# Nanobody variants against a Bacteroidales nucleotidyltransferase family protein

Target, a nucleotidyltransferase family protein from Bacteroidales: MQTEEILEKLREYKAERGDAYGIETLGLFGSCARGEQLPDSDIDVCVKMKTPSFFSMAGIQNELEELFKCKVDLISLGAIMRPLFKKNLERDAVYV

Starting nanobody (numbered sequentially, not by an antibody scheme): EVQLVESGGGLVQPGRSLTLSCAASGFVSIKLGRGWYRQAPGKQRELVAAIQGSRIIYADSVKGRFTISRDNAKNSIYLQMNSLRPEDTALYYCARRVESEMWNYKIVWGQGTQVTVSS

Structure prediction before any mutation:
Amino acid sequence: MQTEEILEKLREYKAERGDAYGIETLGLFGSCARGEQLPDSDIDVCVKMKTPSFFSMAGIQNELEELFKCKVDLISLGAIMRPLFKKNLERDAVYV
Amino acid sequence: EVQLVESGGGLVQPGRSLTLSCAASGFVSIKLGRGWYRQAPGKQRELVAAIQGSRIIYADSVKGRFTISRDNAKNSIYLQMNSLRPEDTALYYCARRVESEMWNYKIVWGQGTQVTVSS
Repeated sequence: MQTEEILEKLREYKAERGDAYGIETLGLFGSCARGEQLPDSDIDVCVKMKTPSFFSMAGIQNELEELFKCKVDLISLGAIMRPLFKKNLERDAVYV
Repeated sequence: EVQLVESGGGLVQPGRSLTLSCAASGFVSIKLGRGWYRQAPGKQRELVAAIQGSRIIYADSVKGRFTISRDNAKNSIYLQMNSLRPEDTALYYCARRVESEMWNYKIVWGQGTQVTVSS
């Protein structure tokens, strides 16, 4: 799946389901964001939510894995991140 | 890195019981949510039971038949499944919210353990 197709699906997902989970930010990072993915690559997704929980995280991950038909690595972003991770996210991430 | 290992699945007849176990390796917080999901062939993964804080939640389809429990000293959760039915046939996954990075969180999933209920 090409990066632009992934981004369009994420944009639609945020529009349709974002309010249900209190999603404030949704983005693609990692190899899929850089256009370097292999056919079986995991899709790396980052999310910021008003109130993250086990249910919201598991729900989003399950829905995205159904949407993309592949493994999704979902990371909930905190207010403060490790500097190296933050730098890599700012360089690579594409937000919808 | 936290890893989850499920065990206890198998082939059983309708009306019988099974106990699933899930042990976490690595350091985990007992305050973060954890639970069981299942996926039947051709269906989406669905919640079975979860613990978050002092709250325990069950899917309607398993209430009264399944019981989730925990042993924090062993970093483990369990699913006691009584009065099993063919529609309970599924791959059962353990899931746990963990800290992935400083102040970042993710869900870790086990590989799943198969439960087959058939006469």

Every complex described here is a predicted structure, and effects on binding are computed from its interface rather than measured.

1. K106->L is predicted to bind far worse than the starting nanobody, which is the first baseline. K106 sits in CDR3 and rests against target I75. Leucine might seem a good partner for isoleucine, but the mutant cannot be placed on the target with confidence, and the old contact does not explain why.

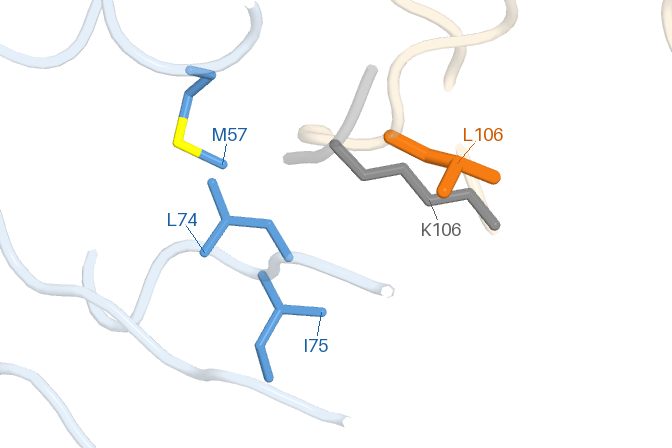
K106->L beside target M57, L74 and I75, with the old side chain in gray, the new one in orange and target residues in blue. The close-ups each come from a single predicted structure, whose polar contacts are dashed; the text follows the consensus of the predictions, so the two can differ.

2. G35->P greatly reduces predicted binding. This CDR1 glycine only grazes target F54, and with proline there is no reliable model of the complex. Proline adds bulk and restricts the backbone, either of which may be a problem here.

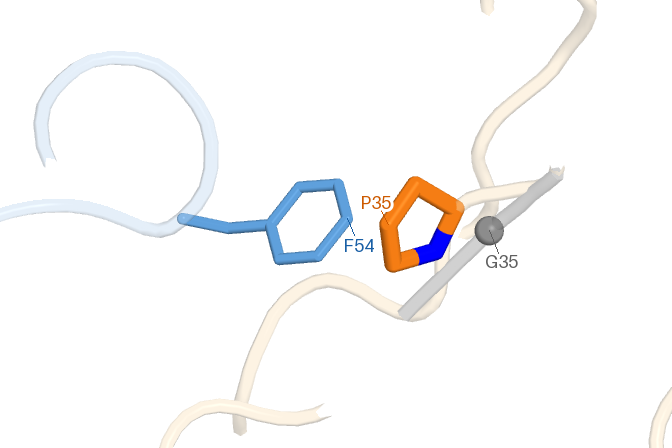
G35->P near target F54, with the mutant laid onto the baseline's pose.

3. E101->Y leaves predicted binding about unchanged, and the edit is not kept. In CDR3, the glutamate's salt bridge to target R82 gives way to tyrosine packing against target F85. The aromatic contact plausibly makes up for the lost charge pair.

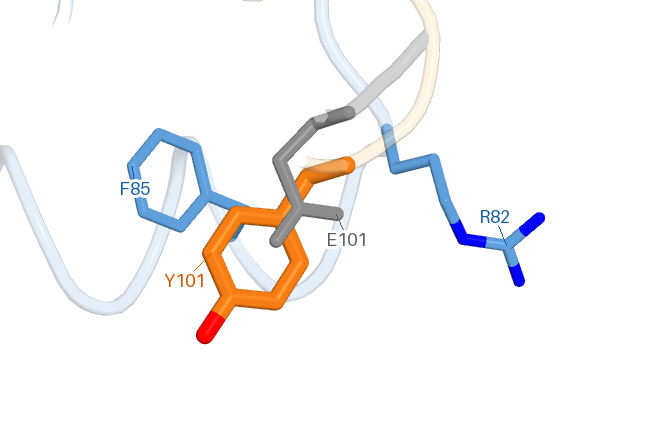
E101->Y with target R82 and F85.

4. G33->I + N104->Q is predicted to bind much worse. In the baseline, G33 of CDR1 brushes target F54, while N104 of CDR3 lies against target I75 and L77 and hydrogen-bonds to the backbone of target G78. Both edits enlarge a residue and the mutant's placement is uncertain, so neither can be blamed alone.

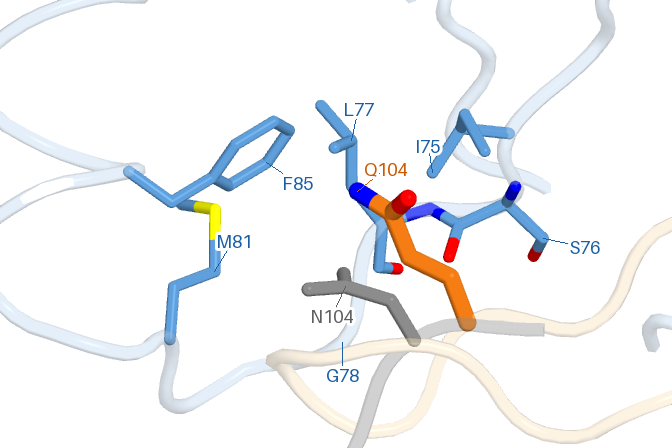
N104->Q laid onto the baseline's pose, among target I75, L77, G78 and F85.

5. With G35->L, predicted binding is sharply reduced. The glycine's marginal contact with target F54 does not grow into hydrophobic packing, as no dependable complex emerges. Together with the proline result, this suggests that position 35 needs glycine's small size or backbone freedom.

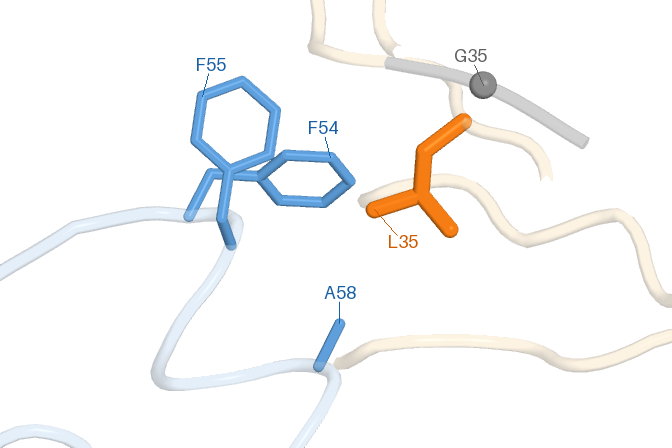
G35->L near target F54, F55 and A58.

6. Y105->L is predicted to bind worse. Y105 in CDR3 makes a backbone-to-backbone hydrogen bond with S76, on a strand of the target. Leucine could make the same bond, yet the mutant docks uncertainly, so the tyrosine ring may help hold this part of the loop in position.

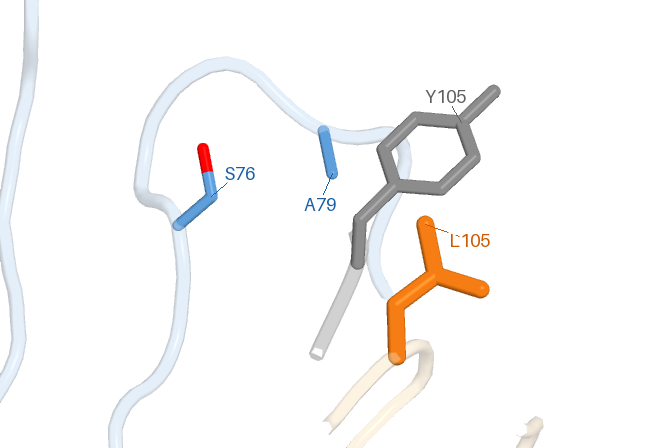
Y105->L beside target S76 and A79.

7. G33->D + I107->T strongly reduces predicted binding. I107 in CDR3 covers target F54, M57 and A58, a nonpolar helix face, and binder G33 lies at the edge of the same phenylalanine. The mutant has no trustworthy placement. A charge and a smaller, polar side chain probably suit this patch poorly, though their effects cannot be separated.

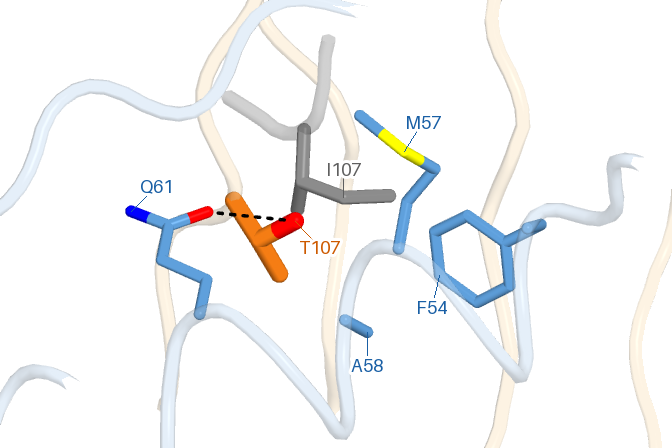
I107->T against target F54, M57, A58 and Q61.

8. I57->L makes little difference to predicted binding. Either side chain at this CDR2 position leans on target F55, as might be expected of two hydrophobic residues of equal size. The baseline keeps isoleucine.

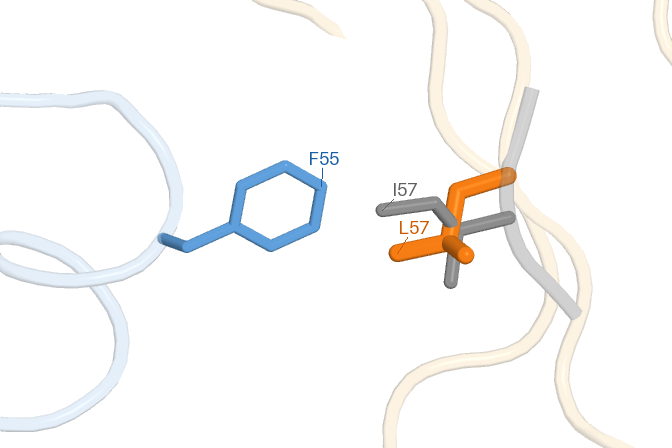
I57->L next to target F55.

9. For Q52->W + N104->W, predicted binding is reduced. Q52 in CDR2 skims target S53, F54 and F55, and binder N104 meets target I75, L77 and G78. With both tryptophans, the complex is no longer modelled confidently. One or both rings may be too large for the space available.

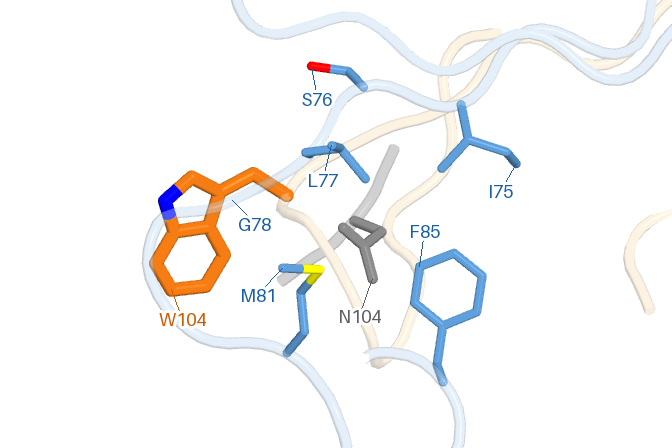
N104->W overlaid on the baseline's pose, with target I75, L77, M81 and F85.

10. N104->V improves predicted binding and becomes the baseline. Valine keeps the contact with target I75 and adds target F85, giving up asparagine's packing on target L77 and its hydrogen bond to target G78. Next door, binder Y105 gains contact with target M57. The surrounding target side chains are mostly nonpolar, so a compact hydrophobic residue appears to be worth more here than the hydrogen bond.

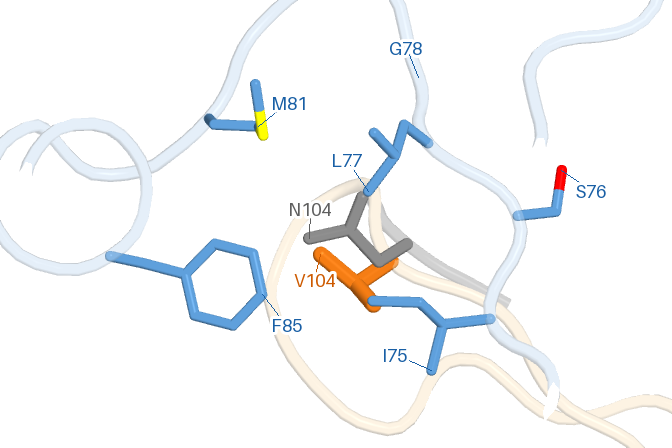
N104->V among target I75, L77, G78, M81 and F85.

11. A50->M + W103->D is predicted to bind far better, and both edits are carried forward. In CDR3, D103 retains tryptophan's backbone hydrogen bond with target G78 and its contact with target I80. It also packs against target G78 and hydrogen-bonds to the backbone of target A79 and I80; aspartate is well suited to accepting bonds from a loop's NH groups. In CDR2, M50 rests on target F54, where alanine touched both F54 and F55. Elsewhere, binder Q52 loses a hydrogen bond to the backbone of target F54, and binder I57 comes off target F55. The new hydrogen bonds offer a plausible explanation, but neither edit is tested alone.

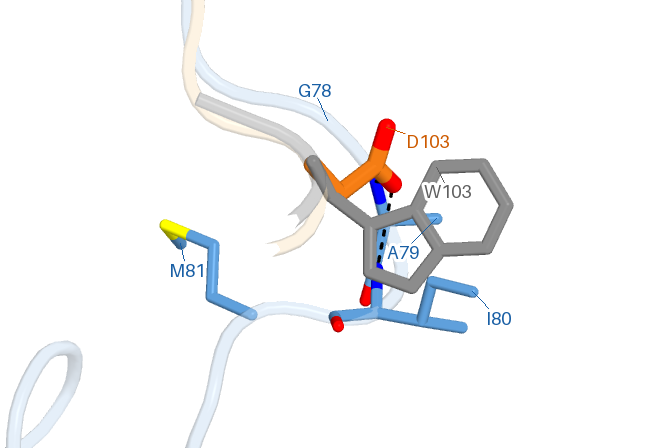
W103->D with target G78, A79, I80 and M81.

12. G33->Y is predicted to bind much worse than the new baseline. Glycine makes only glancing contact with target F54, and tyrosine yields no convincing complex. Because this edit comes alone, it points to position 33 itself as sensitive, perhaps for lack of room.

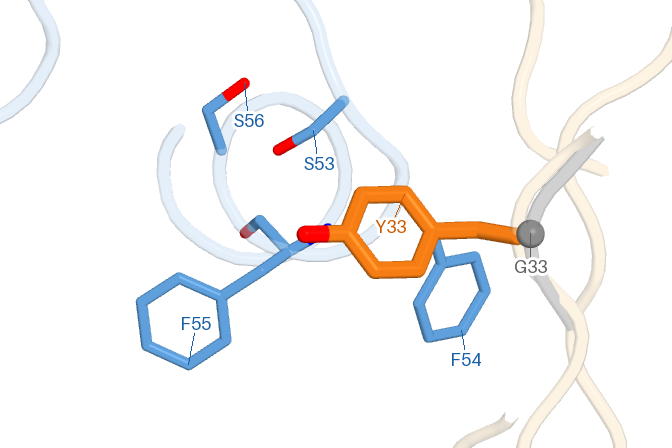
G33->Y laid onto the baseline's pose, near target S53, F54, F55 and S56.

13. E101->D + K106->I reduces predicted binding by a large margin. In this baseline, E101 both forms a salt bridge with target R82 and packs against target R82 and F85, while K106 lightly touches target M57, L74 and I75. The mutant's placement is unreliable. The shorter aspartate may reach the arginine less well, but replacing K106 was already costly in mutant 1, so either edit could be responsible.

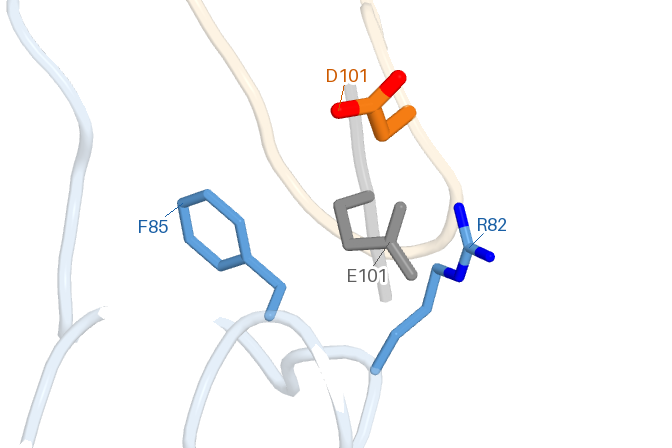
E101->D with target R82 and F85.

14. With G33->F + I107->W, the nanobody is predicted to bind far worse. I107 fits against target F54, M57 and A58, with binder G33 just reaching the phenylalanine, and the mutant finds no well-defined position. Crowding around target F54 is a reasonable guess. Given mutant 12, the edit at 33 might be enough by itself.

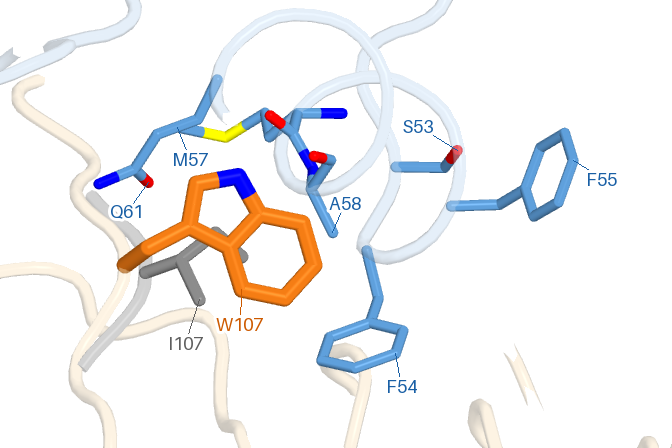
I107->W overlaid on the baseline's pose, with target F54, M57, A58 and Q61.

15. R34->P + M50->A greatly reduces predicted binding. R34 in CDR1 has little contact with target F54, whereas binder M50 packs directly against it, and the mutant cannot be docked reliably. Earlier baselines accommodate A50, which casts suspicion on proline distorting the backbone, but the loss of methionine may also matter.

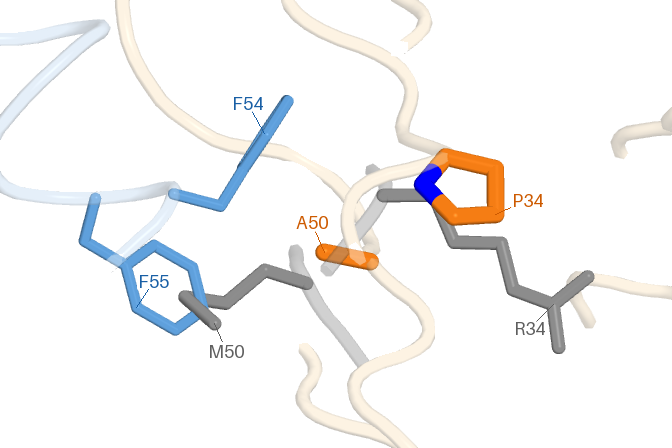
R34->P + M50->A near target F54 and F55.

16. I57->Y is predicted to bind much worse. I57 has no consistent target contact in this baseline, yet tyrosine leaves the whole complex uncertain. The contacts do not account for this result.

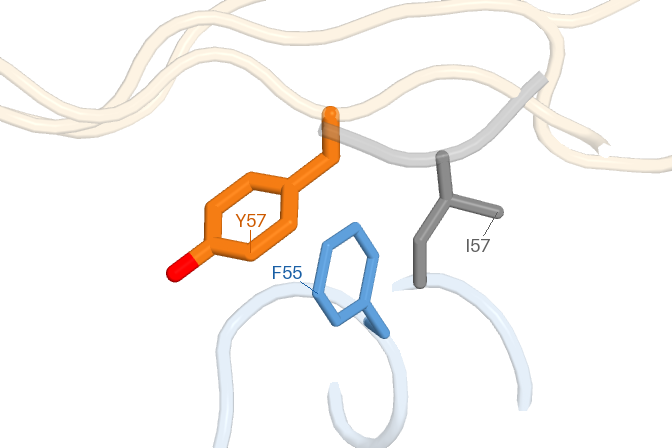
I57->Y near target F55.

17. After G35->E, predicted binding is heavily reduced. Glutamate puts a charge where glycine grazes the nonpolar target F54, and no credible complex results. Proline, leucine and glutamate differ widely in chemistry, so the common cause is probably the loss of glycine.

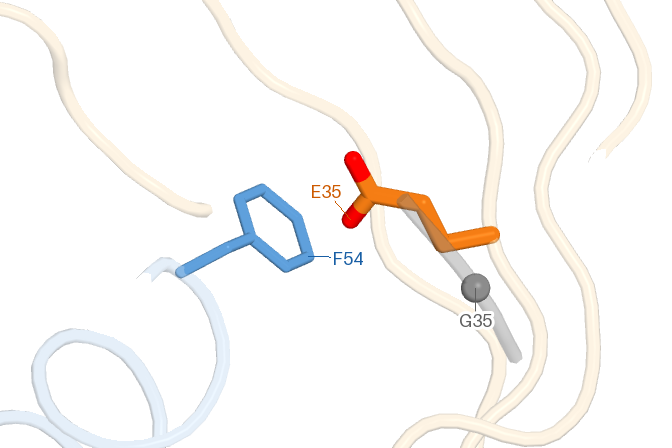
G35->E beside target F54.

18. S100->I is predicted to bind better and is kept. The CDR3 serine makes no lasting contact with the target, and isoleucine only just reaches target I75. It may add some hydrophobic cover or steady the loop, but so faint a contact does not settle the cause.

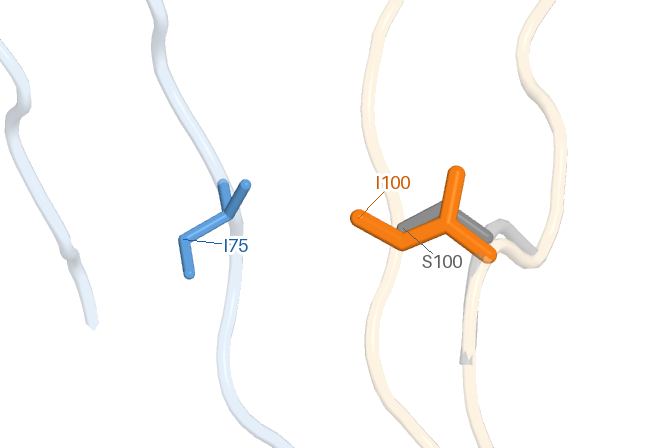
S100->I near target I75.

The best design overall is mutant 18, which carries A50->M + S100->I + W103->D + N104->V. Its interface is modelled with confidence, and it is predicted to bind far better than the starting nanobody.

Final sequence: EVQLVESGGGLVQPGRSLTLSCAASGFVSIKLGRGWYRQAPGKQRELVAMIQGSRIIYADSVKGRFTISRDNAKNSIYLQMNSLRPEDTALYYCARRVEIEMDVYKIVWGQGTQVTVSS

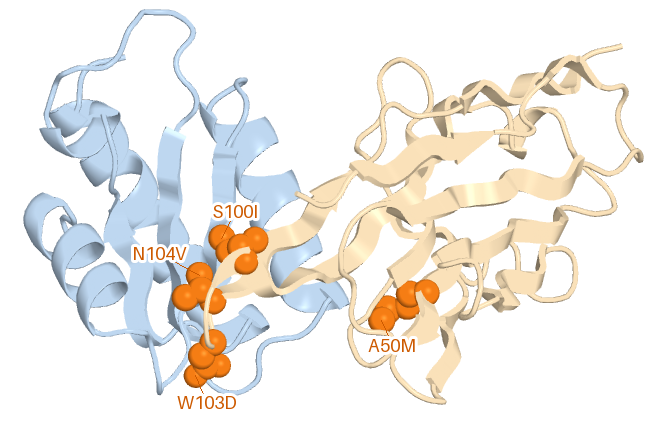
The whole final complex, with the target in pale blue, the binder in pale orange and the side chains that differ from the start as orange spheres.

The predictions favor a binder that covers two neighbouring parts of this target. One is the helical surface around target F54, F55, M57 and A58, which takes mostly hydrophobic packing from binder Y37, L47, M50, A95, R97, Y105, I107 and W109. At its edge, the framework residues R45 and W109 hydrogen-bond to target N62 and Q61, respectively. Of these binder positions, only 50, 105 and 107 are varied, so the preferences of the rest are untested.

The other part runs from target I75 to F85 and is held by CDR3. Here the predictions favor a compact hydrophobic residue at binder 104, where the final valine touches target I75, L77, M81 and F85. They also favor isoleucine over serine at 100, and tyrosine over leucine at 105, whose backbone pairs with target S76. Aspartate at 103, bonding to the target's loop backbone, is favored in combination with M50. Binder 101 can use glutamate against target R82 or, at least in the starting design, tyrosine against target F85.

The predictions argue against replacing binder G33 or G35, both close to target F54, and against exchanging K106 for a branched hydrophobic residue or I57 for tyrosine. These positions are sensitive despite making little direct contact. Proline at 34 and threonine or tryptophan at 107 also fare poorly, though each is seen only alongside another edit.